Mutating a minibinder against a class II aldolase/adducin family protein

Our target was a class II aldolase/adducin family protein from a Bacillota bacterium: MTTVNDEIRALCQEMQCMARRVVASDLVLGPGGNISARWNDWMIITASGYSFETLTEEHFTGIDIVSGRQVFGHLKPSSETPTHLACYRNRPDIRFVLHTHPPYTTAVGTTLGEIPPMVAEFPVIVPRLPVLGYVTPTTTEMANAVVECLRDADCVVLGNHGMVAVGETLEDAYNRTLVTEESARIYVYSRIVGEPKPMTPEQIERLNAALSAREEVGGVATR

We started from this 93-residue minibinder: MALSIAERVERKMALYEWFKERYPEKLDEKAEEFGVDVEAFAAFADNPDDEEAFEELEEAMQKAMASLIFYALIKDGNVTKEDVEFFSELLRV

Predicted starting complex, target first:
Amino acid sequence: MTTVNDEIRALCQEMQCMARRVVASDLVLGPGGNISARWNDWMIITASGYSFETLTEEHFTGIDIVSGRQVFGHLKPSSETPTHLACYRNRPDIRFVLHTHPPYTTAVGTTLGEIPPMVAEFPVIVPRLPVLGYVTPTTTEMANAVVECLRDADCVVLGNHGMVAVGETLEDAYNRTLVTEESARIYVYSRIVGEPKPMTPEQIERLNAALSAREEVGGVATR
Amino acid sequence: MALSIAERVERKMALYEWFKERYPEKLDEKAEEFGVDVEAFAAFADNPDDEEAFEELEEAMQKAMASLIFYALIKDGNVTKEDVEFFSELLRV
Repeated sequence: MTTVNDEIRALCQEMQCMARRVVASDLVLGPGGNISARWNDWMIITASGYSFETLTEEHFTGIDIVSGRQVFGHLKPSSETPTHLACYRNRPDIRFVLHTHPPYTTAVGTTLGEIPPMVAEFPVIVPRLPVLGYVTPTTTEMANAVVECLRDADCVVLGNHGMVAVGETLEDAYNRTLVTEESARIYVYSRIVGEPKPMTPEQIERLNAALSAREEVGGVATR
Repeated sequence: MALSIAERVERKMALYEWFKERYPEKLDEKAEEFGVDVEAFAAFADNPDDEEAFEELEEAMQKAMASLIFYALIKDGNVTKEDVEFFSELLRV
């Protein structure tokens, strides 16, 4: 039988492990970035000012999702807590929120107002990706803007800042972030070697139709 | 909506007593660490006329209780789901 402490420690360990993967994938630098998980009526979130490189279970705090009161741990919660809370309050299906600072995504998104689909996996995993202009971090304005985007998307790019991805699993949030960064990176490389040729809407539609047909025949779940 | 100072005192004192019974040494340690004056805090139930002073006392109490919940959940590991519901109800305000 899994105890309460086992459940919470497992979430903290999962987030701690993911933080290392985020660093290894060059998706944060320094104390930037934050991760949270829903557990019952609590959000377990990274504390402010700690690097993903060195997180331990002591660097997590618990916030009651309804009231916003800290109910677990004594460290100051992430300064992005309002945005994480807003996600959980407005998307009951979400169990994880991942905020990162992917440099290629930020460069391309801030410059173009979009992330062009340079690889097939991107539009499949991230079928819709809003790109916001700059909104001051830590504010209710940013939290509201993010939540509005997440009505029909599972991630959003924040101009001059970074990216928020959500998911029913932490792996889904990570994969959304990673494939977005890969498409942005390939766009930048394409500009160096010549003229980028993003996938057209028709090519994306054909890909999605092919994947759906395979799902019905083979039972393979799409993302 | 907003609970009175007396109701907030009652809830947090119930949580304080829960920890006093089960983790008395750790409670004393955290109360000292965060500057909790439990007698001054409890007295606001009877004389709730200085809201700014109460907020300072309540913040210290909240930090101490959240720290004790961390200890009970992560370091000691002897709490139940019912205990967590109890903590949530008493600290939500």

The site on the target combined a helix carrying V4, N5, I8, R9 and C12 with strands carrying W39 and W42. Beside them lay the acidic E57, E58 and D64, and a loop running through V71, F72 and G73. The binder met this surface mainly with its fourth and fifth helices.

Every structure and change in binding here was computed, not measured. Each mutant was made from, and compared with, the best design so far, which I'll call the baseline.

The F70Q mutant showed essentially unchanged predicted binding. In the binder's fourth helix, phenylalanine had rested against target E58, F72 and G73. Glutamine kept the latter two and hydrogen-bonded to the backbone of target F60, perhaps trading packing for a polar contact of similar worth. We kept phenylalanine.

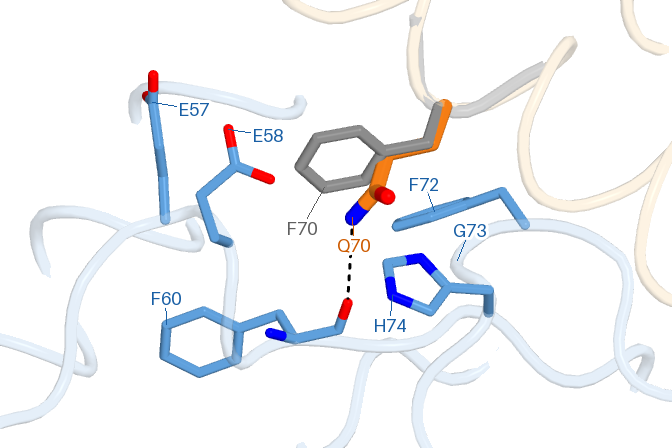
Here is F70Q near target E58, F60, F72 and G73, with the old side chain gray, the new one orange and target residues blue. These views use one predicted model apiece and draw its polar contacts as dashes; some don't hold up in repeat predictions, and the text doesn't count them.

With R92K, the binder's engagement was predicted to be impaired. This tail arginine had formed salt bridges with target D41 and D64, and the mutant could not be placed reliably. Lysine keeps the charge, so arginine's reach and broad hydrogen-bonding head probably mattered.

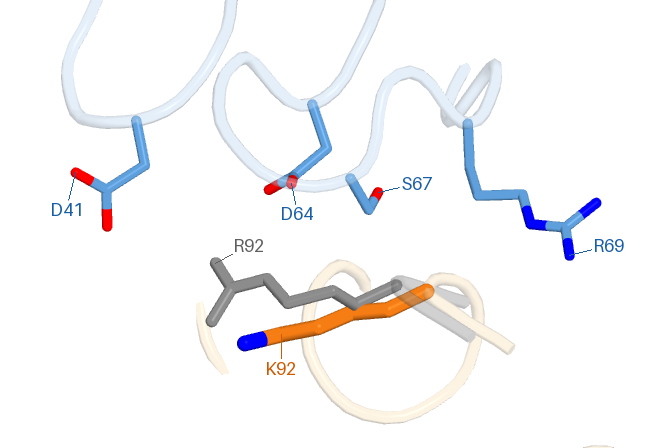
R92K is shown with target D41, D64, S67 and R69.

Against the baseline, V84A computed as positive for binding. In the fifth helix, valine had touched target V4, W39 and W42, and alanine kept only the tryptophans. Binder A72 and N78 gained backbone hydrogen bonds to target N5, while contacts along the target's F72 loop rearranged. The smaller side chain may have let the binder settle closer. This became the baseline.

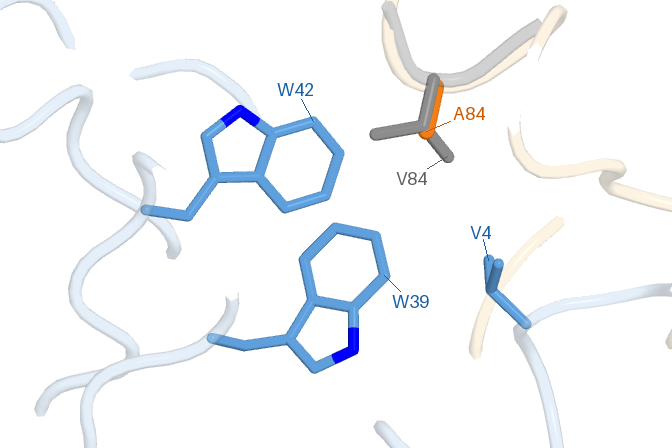
V84A is shown with target V4, W39 and W42.

The L91I mutant showed about the same modelled binding, and leucine stayed. Either side chain lay against target V71 from the fifth helix, suggesting tolerance for different branching. An added backbone hydrogen bond to target R69 brought no clear benefit.

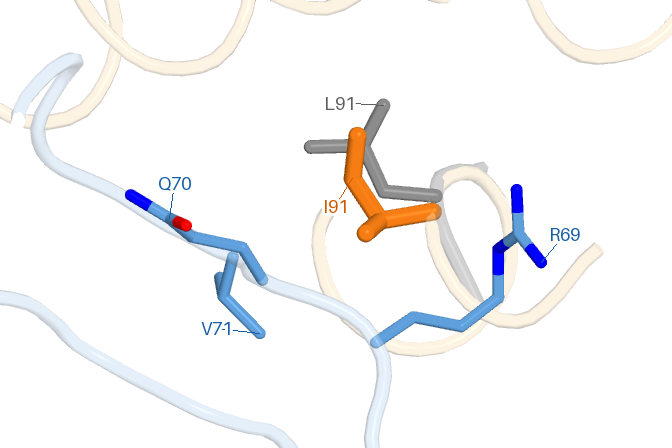
L91I is shown with target R69, Q70 and V71.

When the binder took on K63G, I69F, D76E and V79A, its expected engagement was greatly impaired, and no dependable arrangement emerged. Binder I69 had contacted target F72, and V79 had held target V4 and N5, while K63 and D76 made little contact. Altered packing or a helix loosened by glycine could be responsible, but we can't separate them here.

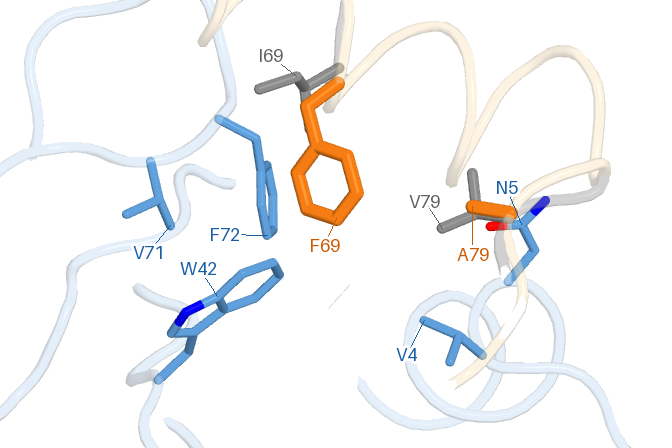
V79A and I69F are shown with target V4, N5, W42, V71 and F72.

I74A computed as strongly negative for binding. This fourth-helix isoleucine had leaned on target E57 and made a backbone hydrogen bond to target R9. With alanine, the binder's placement became uncertain, suggesting that the position needed side-chain bulk.

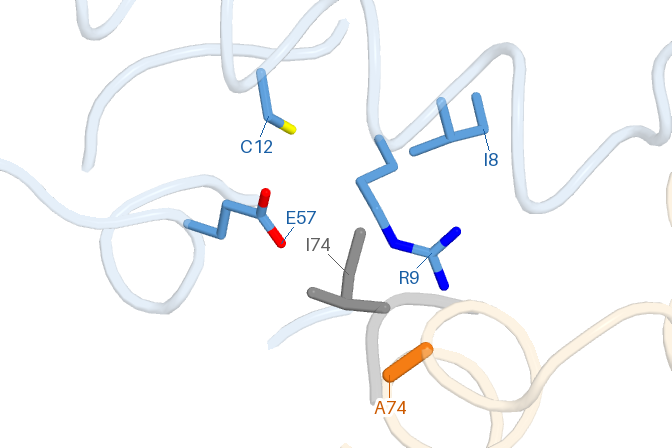
I74A is shown with target I8, R9, C12 and E57.

The A66N mutant showed poorer predicted binding. In the fourth helix, both residues touched target F72 and shared a backbone hydrogen bond with target G73, so the local contacts don't explain it. Farther away, binder T80 and R92 lost packing against target M1 and D64, respectively.

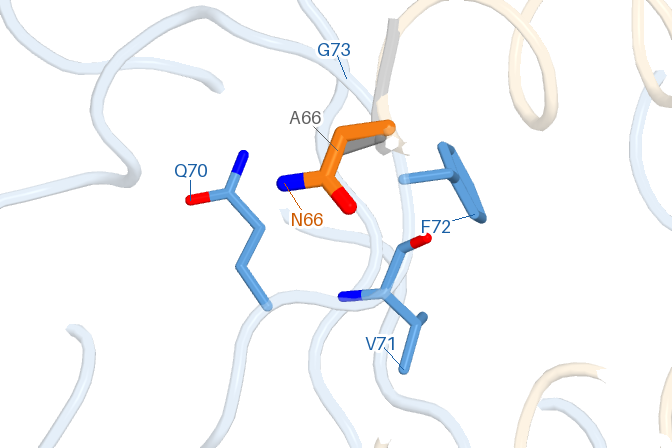
A66N is shown with target Q70, V71, F72 and G73.

With K26E, F70L, I74F and K75E together, engagement was predicted to suffer. Binder F74 added packing against target I8, R9 and C12, but binder L70 no longer reached target E58, and position 26 stayed off the interface. K75E replaced a salt bridge to target E58 with a like charge, a plausible cost, though not isolated here.

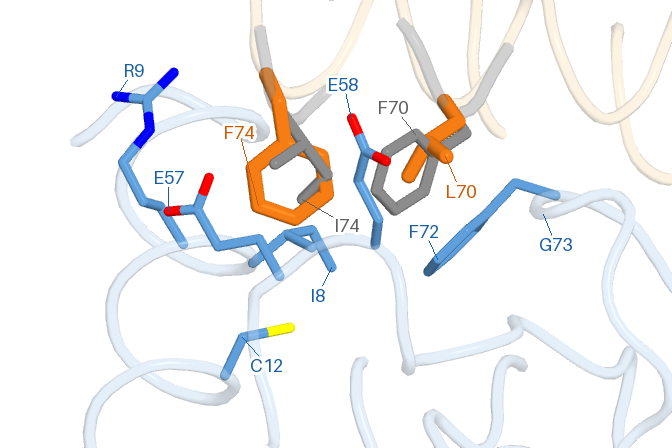
I74F and F70L are shown with target I8, R9, C12, E57, E58 and F72.

The combination of F34Y, L73R, L91M and V93G computed as strongly negative for binding. Binder L73 had nestled among target I8, W42 and F72. Arginine left W42 and formed a salt bridge with target D6, and the binder shifted, losing backbone hydrogen bonds to target V4 and N5. Charge probably suited this greasy patch badly, although binder positions 34 and 93 also lost most of their contact.

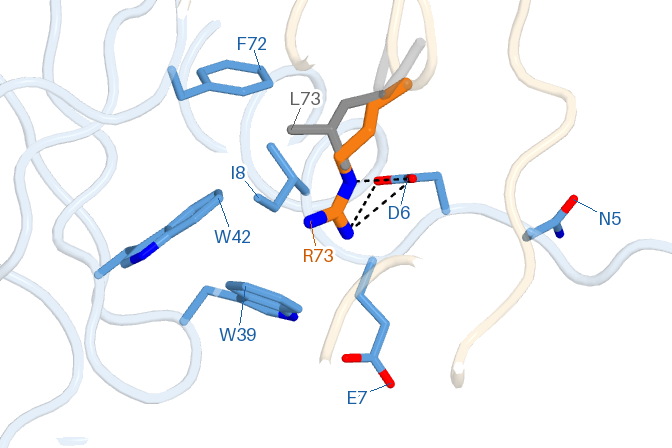
L73R is shown with target D6, I8, W39, W42 and F72.

The I74F mutant showed far better predicted binding. Where isoleucine had packed only against target E57, the ring also reached target I8, R9, C12 and F72, apparently filling a hollow between helix and loops. Its earlier companions had evidently masked that benefit. The baseline now carried V84A and I74F.

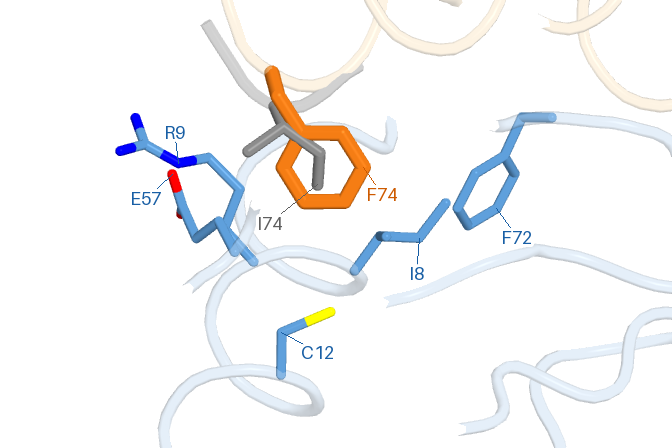
I74F is shown with target I8, R9, C12, E57 and F72.

Given L73A, K75Q, V79A and K81D, the binder was expected to engage far less well, and no convincing complex emerged. The alanines trimmed side chains that had covered target I8, W42, F72 and V4, and glutamine removed the charge paired with target E58. Binder K81 had only grazed the surface. Several losses may have added up.

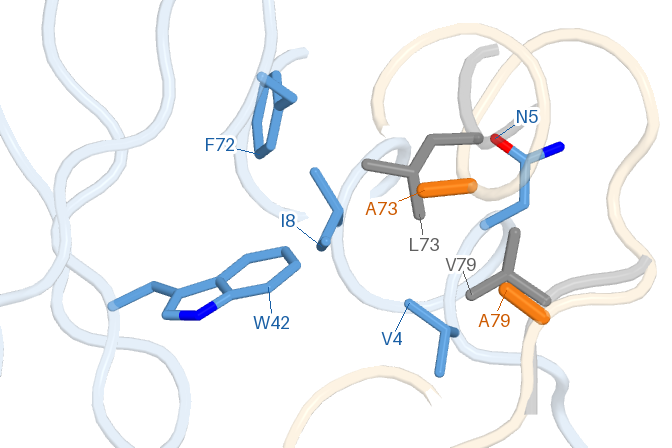
L73A and V79A are shown with target V4, N5, I8, W42 and F72.

N78D computed as roughly flat for binding and was not kept. In the loop between the fourth and fifth helices, aspartate touched target T3 and gave up a backbone hydrogen bond to target N5. Neighbouring binder G77 picked one up, possibly compensating.

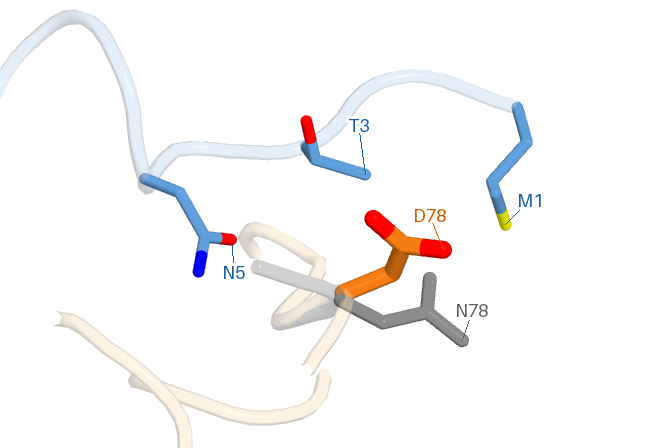
N78D is shown with target M1, T3 and N5.

The F34A mutant showed little change in modelled binding. Removing this second-helix ring ended its contact with target H74, which therefore seemed peripheral. The baseline stayed as it was.

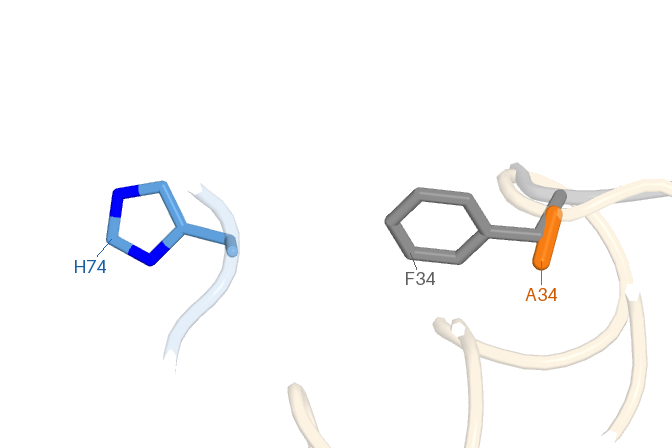
F34A is shown with target H74.

With F70Y, predicted engagement was impaired. Tyrosine still lay against target E58, F72 and G73, but lost target E57. Since flexible glutamine had been tolerated on an earlier baseline, I'd suspect the longer rigid side chain more than polarity itself.

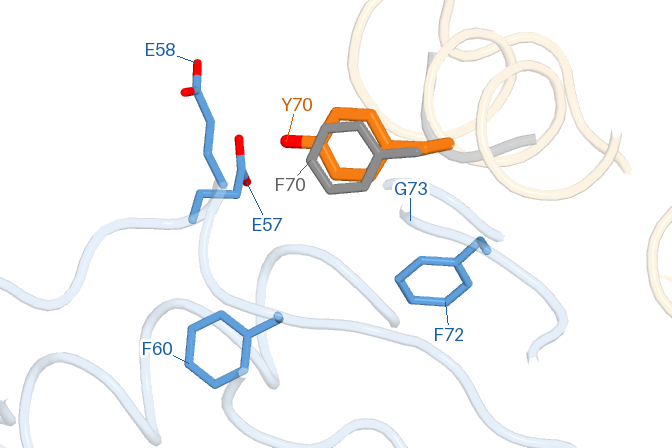
F70Y is shown with target E57, E58, F60, F72 and G73.

V79A alone computed as strongly negative for binding. Alanine kept the backbone hydrogen bond with target V4 but lost the packing there, and binder residues 72, 73 and 79 lost their hydrogen bonds to target N5. Valine seemed to brace the loop against the target helix. Its removal may also have hurt both earlier combinations containing V79A.

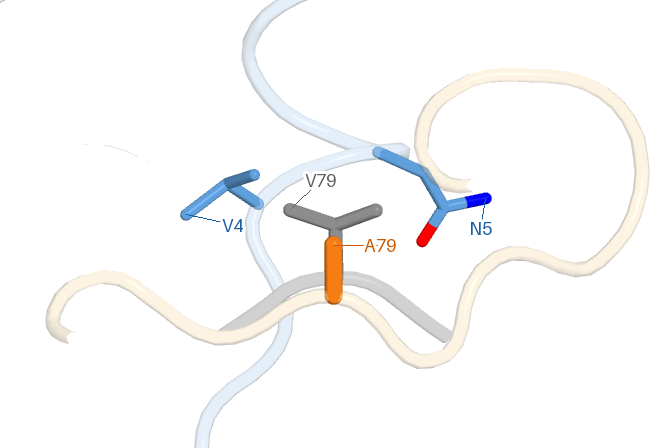
V79A is shown with target V4 and N5.

The mutant combining A2K, K12Y, A66N and L90M showed better predicted binding, and all four mutations joined the baseline. Only binder N66 steadily touched the target, adding target Q70 and V71 to alanine's contacts, while the binder's tail lost its salt bridge to target D41. Remember that A66N alone had hurt an earlier baseline. The contacts don't settle this difference, and no single mutation can take the credit.

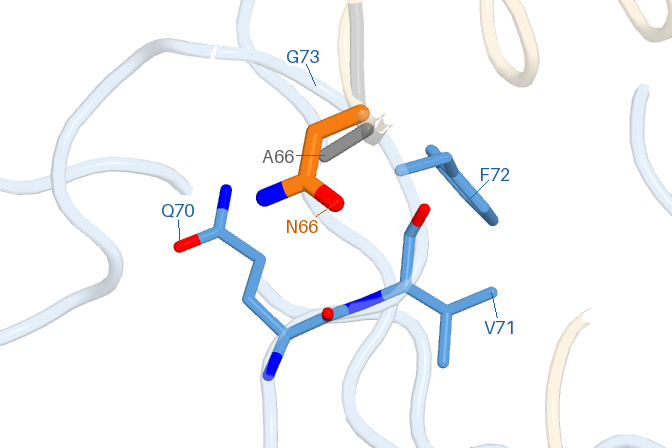
A66N is shown with target Q70, V71, F72 and G73.

When the binder took on F74L, its modelled engagement was impaired. Leucine retained target I8, R9 and E57 but missed C12 and F72. Hydrophobicity alone apparently could not replace the ring's breadth.

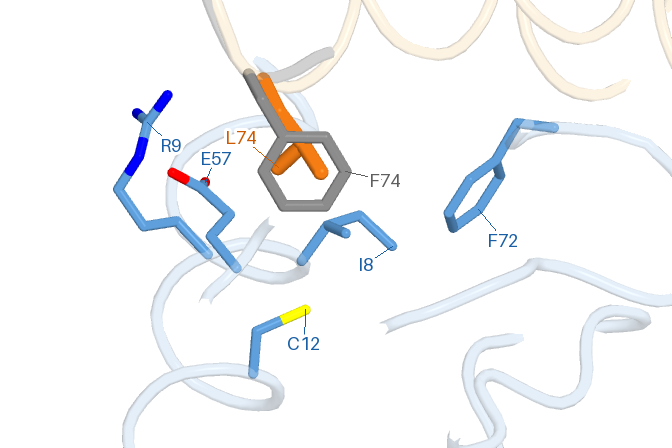
F74L is shown with target I8, R9, C12, E57 and F72.

Together, R22H, F74I, K81D and V93I computed as strongly negative for binding. Isoleucine at binder position 74 gave up target I8, C12 and F72, and binder D81 only brushed target V4. Binder position 22 remained off the interface, and 93 still met target R69. Losing the ring probably mattered most, given the effect of the opposite mutation alone.

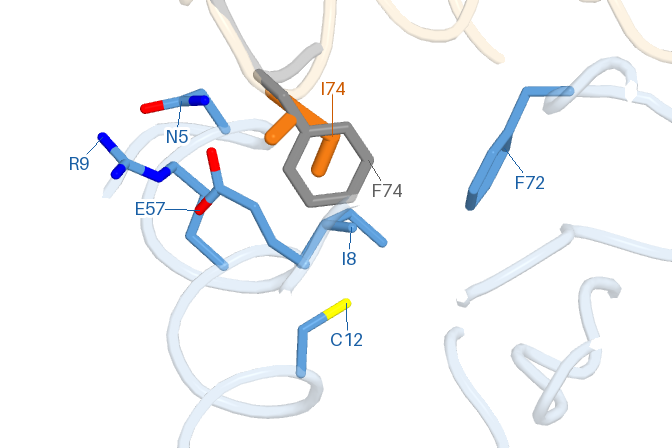
F74I is shown with target N5, I8, R9, C12, E57 and F72.

The best design overall carried A2K, K12Y, A66N, I74F, V84A and L90M. Its interface was modelled with confidence, and its predicted binding was far better than at the start. Here is its sequence: MKLSIAERVERYMALYEWFKERYPEKLDEKAEEFGVDVEAFAAFADNPDDEEAFEELEEAMQKAMNSLIFYALFKDGNVTKEDAEFFSEMLRV

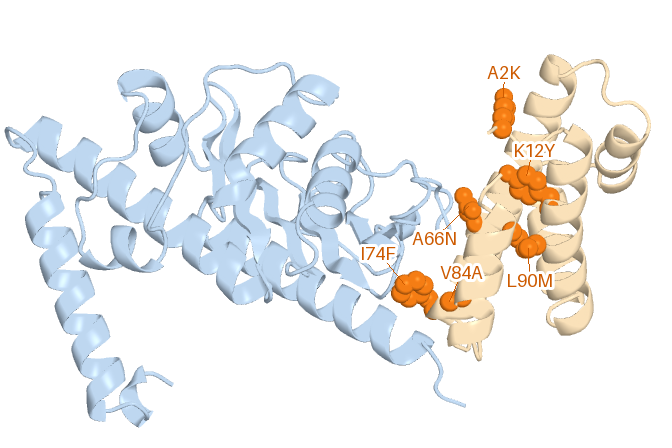
The whole final complex has the target in pale blue, the binder in pale orange and side chains that differ from the start as orange spheres.

So what does this target want? The predictions favored a broad aromatic ring at binder position 74, spanning target I8, R9, C12, E57 and F72. They favored valine at 79 against target V4, with the nearby backbone bonding to target N5, and a small residue at 84 against the target's tryptophans. Arginine was preferred to lysine at 92, near target D64. Hydrophobic leucine at 73 and a positive charge at 75 also looked useful, though that evidence came only from combined mutations.

The predictions left room for alanine at binder position 34, glutamine at 70, aspartate at 78 and isoleucine at 91, while asparagine at 66 remained ambiguous. They argued against shrinking 74 or 79, against tyrosine at 70 and, more tentatively, against a charge at 73 or an acid facing target E58.